Q: What is the target, and where is its site?

A: It is a DUF1488 family protein from Variovorax. The site spans strands and nearby helices and loops, mixing hydrophobic and charged side chains. All structures and binding effects here are computed predictions, not laboratory measurements.

Q: The target sequence is: MDFEGIYCFDTASVRLAVYPDGPQGARVVAQISEDTLHDGFGTREVGHRLLDVCKNNFRAIELAAVARYRTNKRQSVITLTLGDFTVHRSAQAANEAMRTTREDDAIAA

The starting minibinder, our first baseline, is: NLSPEEVAEFKAFLKELLRKLEEAFAKDPGLVLEVYDKEAKKGSPLQRRRITPIAKEAKKDPNPTRAAIALIKNLEIVLRALEAQ

Predicted structure:
């Protein structure tokens, strides 16, 4: 399973390929800003390391891109914004809430 | 060893080259290598000497999209190394 994406210095974004109709269908390029990846996936990674964030979250990105593609197939580049990840963010927030009860850190006293 | 002026010129060349390759990727990842060939010629002999091995290595992949990705990634590594100087 090959991830087909690049980090773009000029726009501070990731551009990646998705295939909404399967590997035999059209290839479309989606673009996601660094800020959107930070807010949408809770990452602090920057630059080239954002490619790993996109790889690890590719299903959410693919679903969002496909949804946009199906509403407007004339787009040359699909720009994903935070609103495209509302379901994913809700799941992440629930998971974080469940984990925030973890005690952390020894207290030296 | 490059002079500070040569480093600055090489950084500027790489930034513009990468900008064009990234733009080409957005339009059609399969066109990136063609854009590279056209734009790389604008570099000085020193600049071309430094990037030609990177392009040759990337082009070993017969899939033009994977080759384009490898090319962009490795050019970015060179730019980051220059910026760390």
């Amino acid at each position: 399973m090959d991830f087909e994406g690049i980090y773009c210095f000029d726009t501070a974004s990731v551009r990646l390929a998705v295939y909404p109709d399967g590997p035999q269908g059209a290839r479309v390029v989606a673009q996601i800003s660094e800020d959107t990846l930070h807010d949408g996936f809770g990452t602090r990674e920057v630059g080239h390391r954002l490619l790993d964030v996109c790889k690890n979250n590719f299903r959410a990105i693919e679903l969002a891109a496909v949804a946009r593609y199906r509403t407007n197939k004339r787009q040359s580049v699909i720009t994903l914004t935070l609103g495209d990840f509302t379901v994913h963010r809700s799941a992440q927030a629930a998971n974080e809430a469940m984990r925030t009860t973890r005690e952390d850190d020894a207290i030296a006293a | 060893n490059l002079s500070p002026e040569e480093v600055a010129e090489f950084k500027a060349f790489l930034k513009e080259l990468l900008r064009k390759l990234e733009e080409a990727f957005a339009k059609d990842p399969g066109l990136v290598l063609e854009v590279y060939d056209k734009e790389a010629k604008k570099g000085s002999p020193l600049q071309r000497r430094r990037i030609t091995p990177i392009a040759k290595e990337a082009k070993k992949d017969p899939n033009p999209t994977r080759a384009a990705i490898a090319l962009i990634k490795n050019l970015e590594i060179v730019l980051r190394a220059l910026e760390a100087q």

How do they meet?

A: Mainly through binder helices 1 and 4, which lie against target residues including E4, I6, F9, R15 and R27.

Q: Will the target be bound less tightly after the binder mutation E76N?

A: No, more tightly, the model predicts, so this mutant becomes the baseline. The helix 4 residue keeps its packing on target F9 but gives up a hydrogen bond to target H48. A shorter, neutral side chain may sit more comfortably beside the aromatic ring.

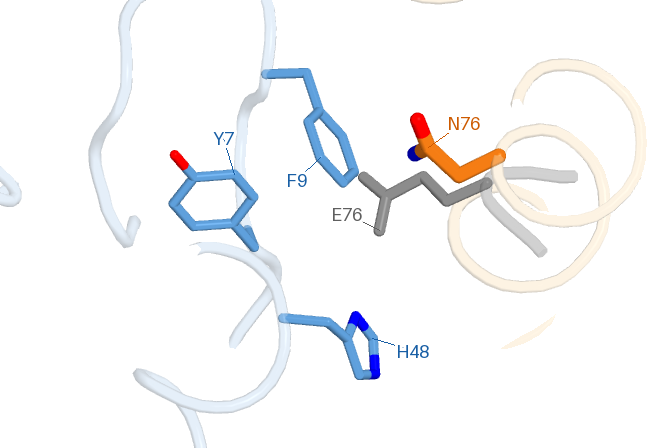
E76N near target Y7, F9 and H48, with the old side chain gray, the new one orange and target residues blue. Throughout, dashed lines are the polar contacts of just the one model drawn; the discussion ignores those that don't recur across predictions.

Q: Does E23H make a stronger binder, a weaker one, or no change?

A: A weaker one in the prediction, so it is dropped. Both side chains only graze target R15 from helix 1, and the contacts don't explain the loss.

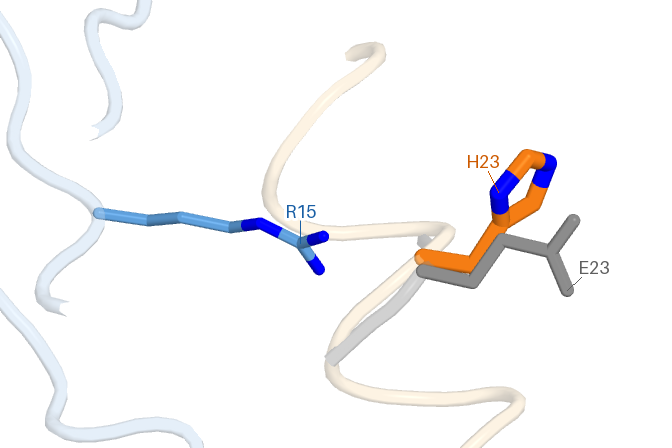
E23H beside target R15.

Q: Does the binder attach better after R66Y?

A: No, it is predicted to attach about as before, and R66 stays. On helix 4, tyrosine turns a glancing contact with target D2 into packing and a hydrogen bond. Elsewhere, gains at target F9 and E4 come with losses at target R15, R27 and V29, which may cancel out.

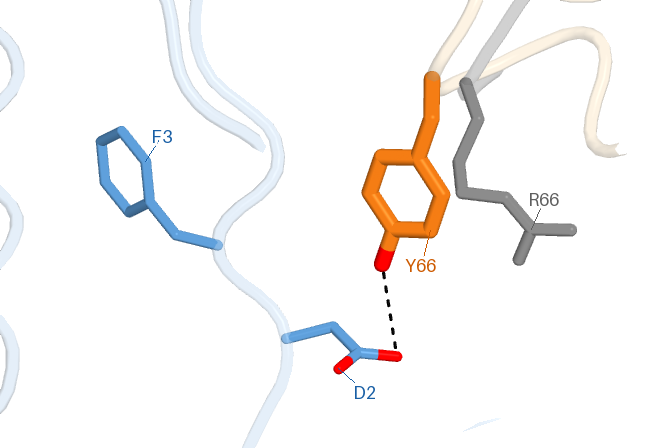
R66Y with target D2 and F3.

Q: Will F25S loosen binding?

A: Yes, predicted binding is far weaker, so the baseline stands. On helix 1, phenylalanine rests against target I6, R15 and V29; with serine, the model finds no reliable placement for the binder. A small polar group probably leaves that patch uncovered.

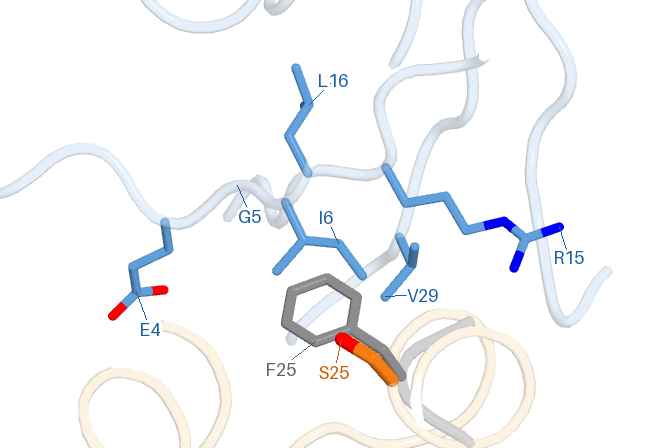
F25S laid onto the baseline pose, with target I6, R15 and V29.

Q: Where does I69K fall: stronger, weaker or unchanged?

A: Far weaker, by prediction, and it is discarded. This helix 4 isoleucine lies against target E4 and I6, and the mutant has no convincing bound arrangement. Lysine might seem a partner for the glutamate, but the spot appears to need nonpolar packing.

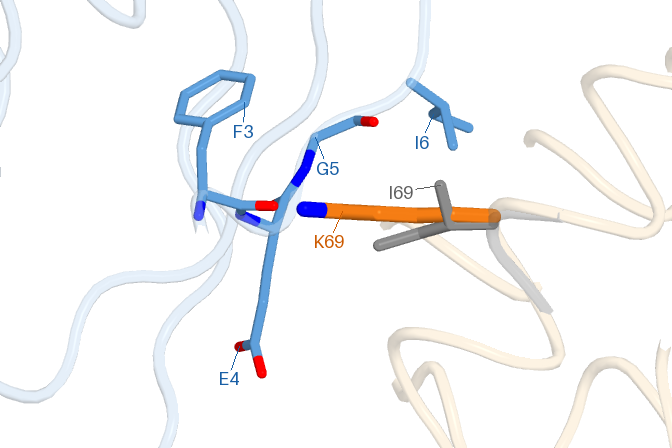
I69K laid onto the baseline pose, with target E4, G5 and I6.

Q: Is attachment better with R80P?

A: No, it is expected to be far worse, so proline is rejected. The arginine's packing on target F9 disappears, although binder L79 picks up that ring and binder N76 bonds to the backbone of target Y7. Proline lacks a backbone amide hydrogen and may disrupt helix 4.

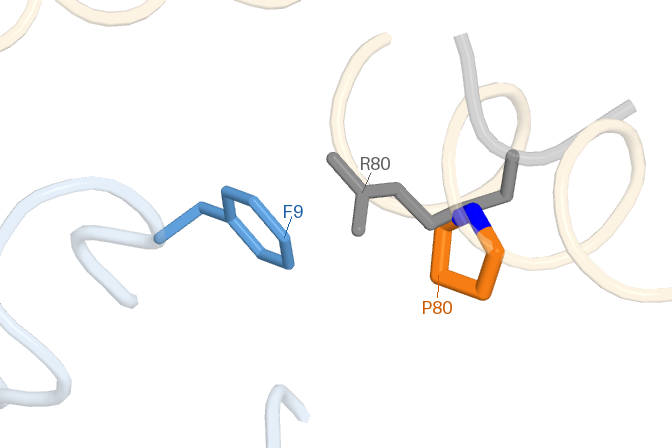
R80P with target F9.

Q: Is the target held less tightly after F25Y?

A: Yes, less tightly in the model, so F25 remains. Tyrosine keeps target I6 and adds hydrogen bonds with target E4 and R27, but no longer presses against target R15 and V29. Accommodating the hydroxyl may pull the ring from its preferred seat.

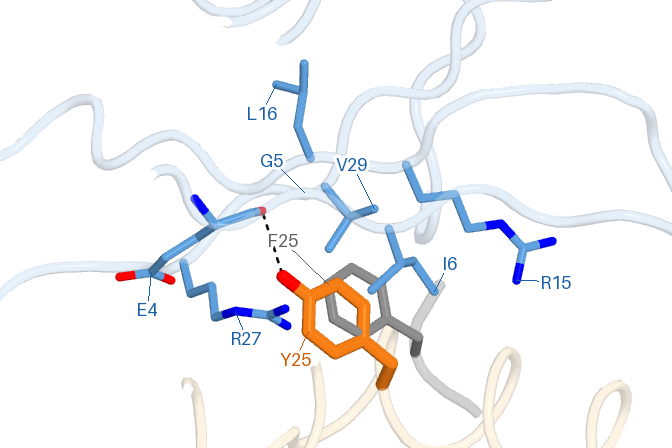
F25Y among target E4, I6, R15, R27 and V29.

Q: How would you class F25L: stronger, weaker or the same?

A: Far weaker, as computed, and it is set aside. The ring's packing on target I6, R15 and V29 gives way to an uncertain binding mode. Leucine is hydrophobic too, so the ring's size and flat shape probably matter.

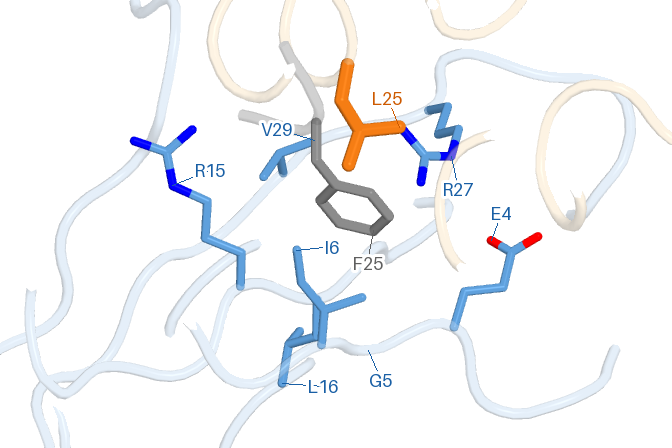
F25L among target I6, R15 and V29.

Q: Does A81K improve attachment?

A: No, predicted attachment is much the same, and A81 stays. Neither residue makes lasting contact with the target from this helix 4 position. Binder R19 gains a salt bridge to target D10, while binder D28 loses one to target R27.

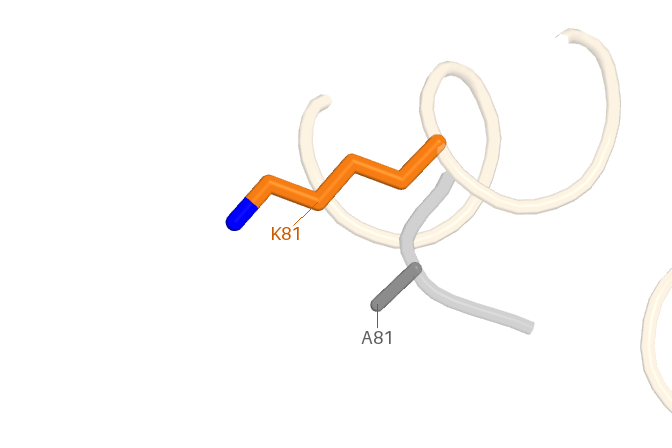
A81K, with no target residue close enough to draw.

Q: Will E22R weaken the hold on the target?

A: Yes, greatly, according to the model, so E22 is retained. This helix 1 glutamate fits against target I6 and C8 and has a backbone hydrogen bond with target R15. The mutant cannot be placed with confidence; arginine may be too long, or be repelled by target R15.

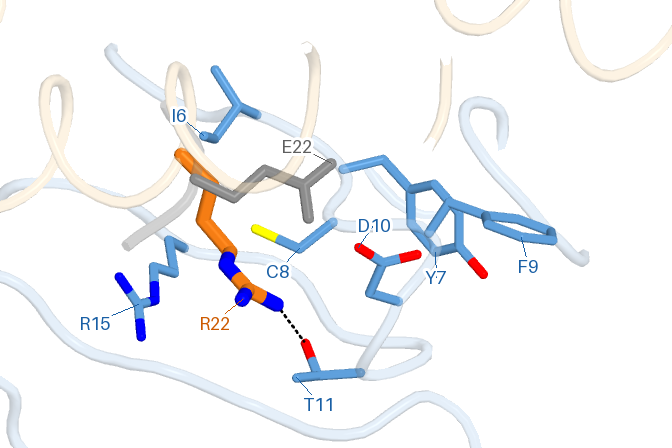
E22R with target I6, C8 and R15.

Q: Is the I72Y mutant stronger, weaker or no different?

A: It is predicted to be far weaker and is not kept. Both residues reach target I6 from helix 4, but binder E22 loses that contact, and binder D28 and T65 lose their polar links to target R27. The larger ring may wedge the surfaces apart.

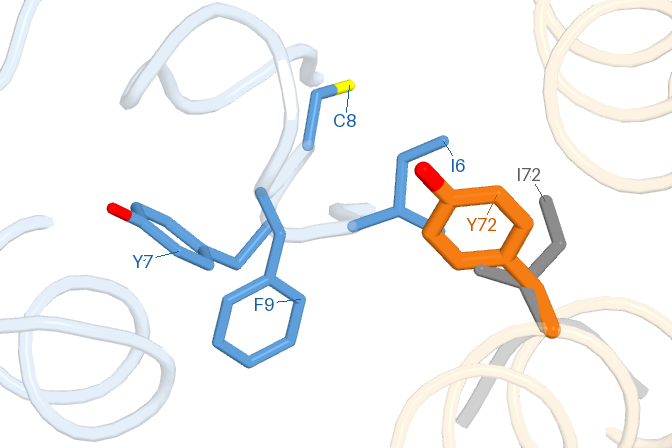
I72Y with target I6, Y7, C8 and F9.

Q: Does the binder attach better with K27A?

A: Yes, the model has it attaching better, making this the new baseline. Neither side chain steadily touches the target from helix 1. However, binder K15, L18 and E22 now engage target F9, while some contacts with target R15, R27 and V29 lapse. Alanine favors helices, so the benefit may be indirect.

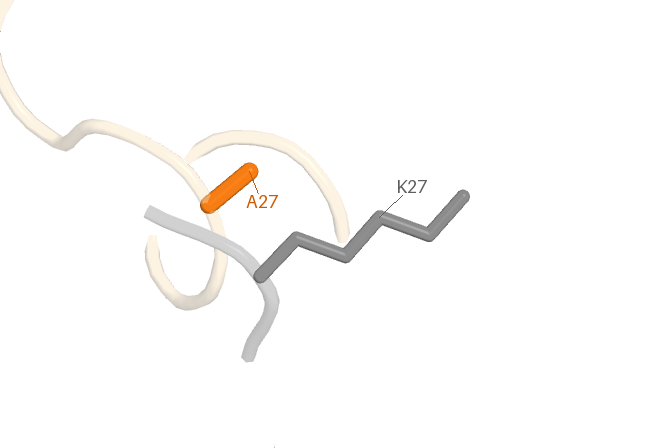
K27A, with no target residue near enough to show.

Q: Will binding be looser after I77Y?

A: Yes, looser binding is predicted, so I77 stays. Isoleucine only brushes target H48 from helix 4, whereas tyrosine settles against it, but binder L18 loses target F9. The added bulk may cost a better contact elsewhere.

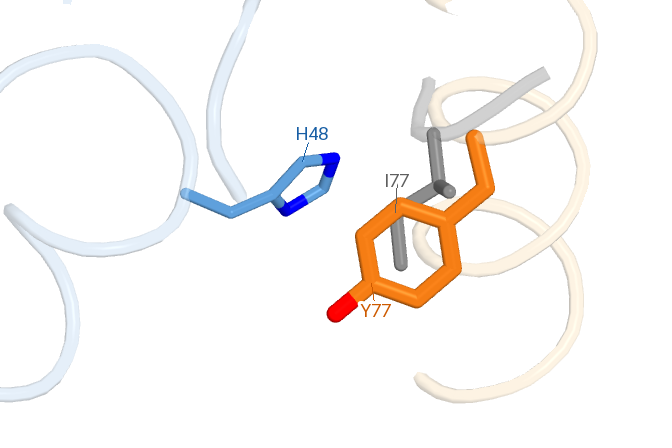
I77Y beside target H48.

Q: Which bin does R80A belong in: stronger, weaker or unchanged?

A: Stronger, in the prediction, and it joins the baseline. By now the arginine only skims target Y7, and alanine has no persistent contact. The long side chain seems dispensable, which suggests that proline's problem lies in the backbone.

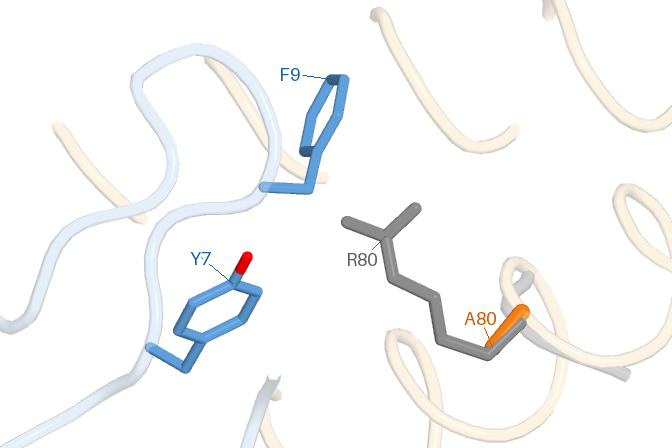
R80A with target Y7 and F9.

Q: Does E22L help the binder attach?

A: No, modelled attachment is far poorer, and the baseline holds. Glutamate packs against target I6 and C8 and makes hydrogen bonds with target F9 and R15, despite the like charge of target D10 nearby. Leucine yields no dependable complex, suggesting that hydrophobic packing alone is not enough here.

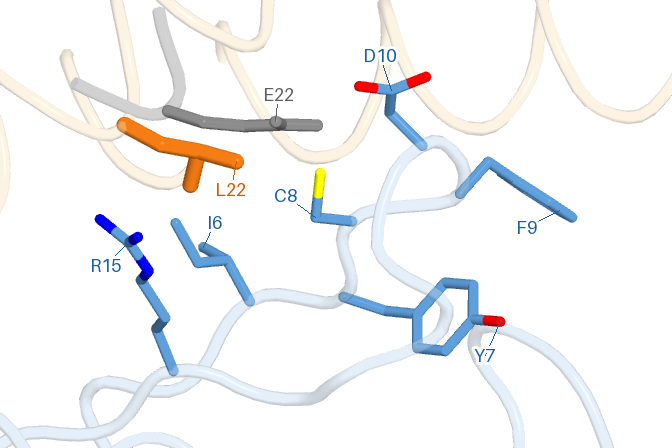
E22L with target I6, C8, F9, D10 and R15.

Q: Is the target bound less tightly with I69S?

A: Yes, far less tightly by prediction, so I69 remains. Its packing on target E4 is lost, and serine scarcely reaches target G5 and I6. As with lysine, a polar replacement seems unable to fill this space properly.

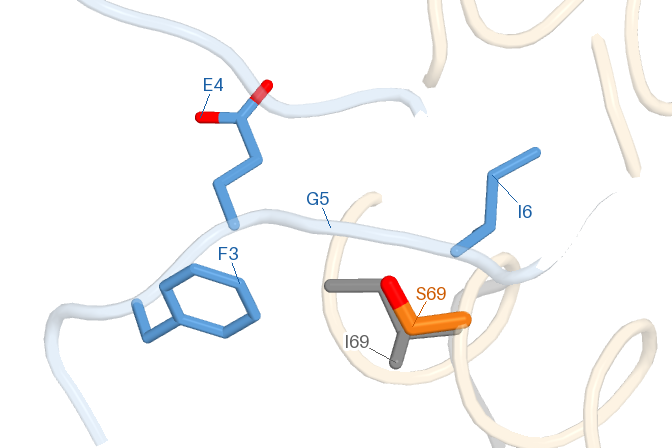
I69S with target E4, G5 and I6.

Q: Does A26T come out stronger, weaker or unchanged?

A: Stronger, as modelled, and it is carried forward. On helix 1, threonine keeps the backbone hydrogen bond with target R27 and adds a hydrogen bond to target R15. Binder E22 loses its bonds with target F9 and R15 but also its close approach to target D10. The new hydroxyl and reduced repulsion may both help.

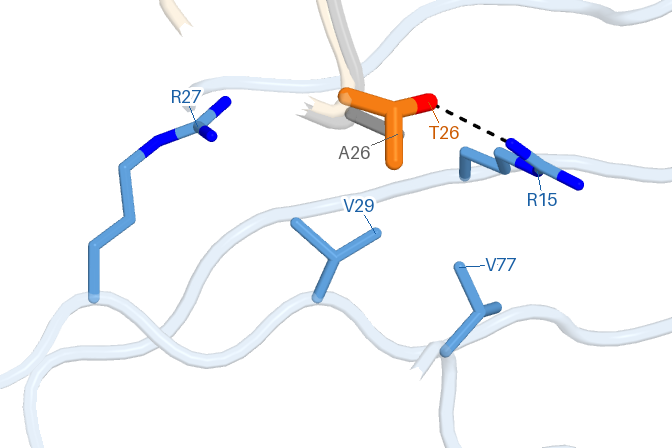
A26T with target R15, R27, V29 and V77.

Q: Which design is best overall?

A: The one combining A26T, K27A, E76N and R80A. It is predicted to bind far better than the start, with a confidently modelled interface.

Its sequence is: NLSPEEVAEFKAFLKELLRKLEEAFTADPGLVLEVYDKEAKKGSPLQRRRITPIAKEAKKDPNPTRAAIALIKNLNIVLAALEAQ

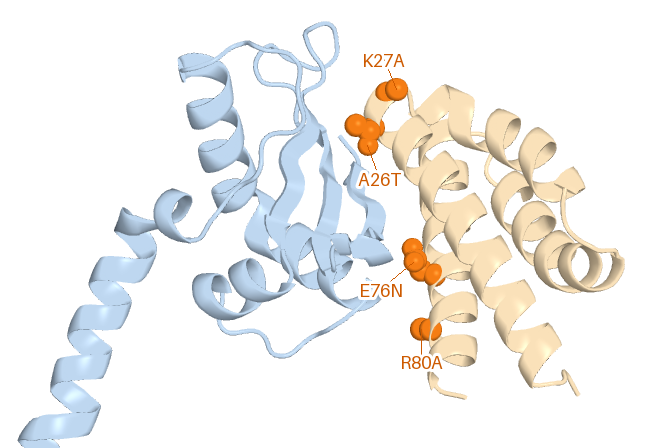
The whole final complex, with the target pale blue, the binder pale orange and side chains that differ from the start as orange spheres.

Q: What does this target want from a binder?

A: The predictions favor a closely fitted core over the target strand around E4 and I6. On the binder, that means phenylalanine at 25, isoleucines at 69 and 72, and glutamate rather than arginine or leucine at 22. Beside this core, binder K15, L18, R19 and L79 surround target F9, though none is varied here.

Around the edge, they favor compact polar groups: binder T26 bonds to target R15, and binder N76 to the backbone of target Y7. Alanine suits binder positions 27 and 80, where long basic side chains add little contact.

They disfavor shrinking or hydroxylating the binder's ring at 25, lysine or serine at 69, bulky tyrosine at 72 or 77, histidine at 23 and proline at 80. An extra local contact does not by itself improve predicted binding, since the rest of the interface can shift with it.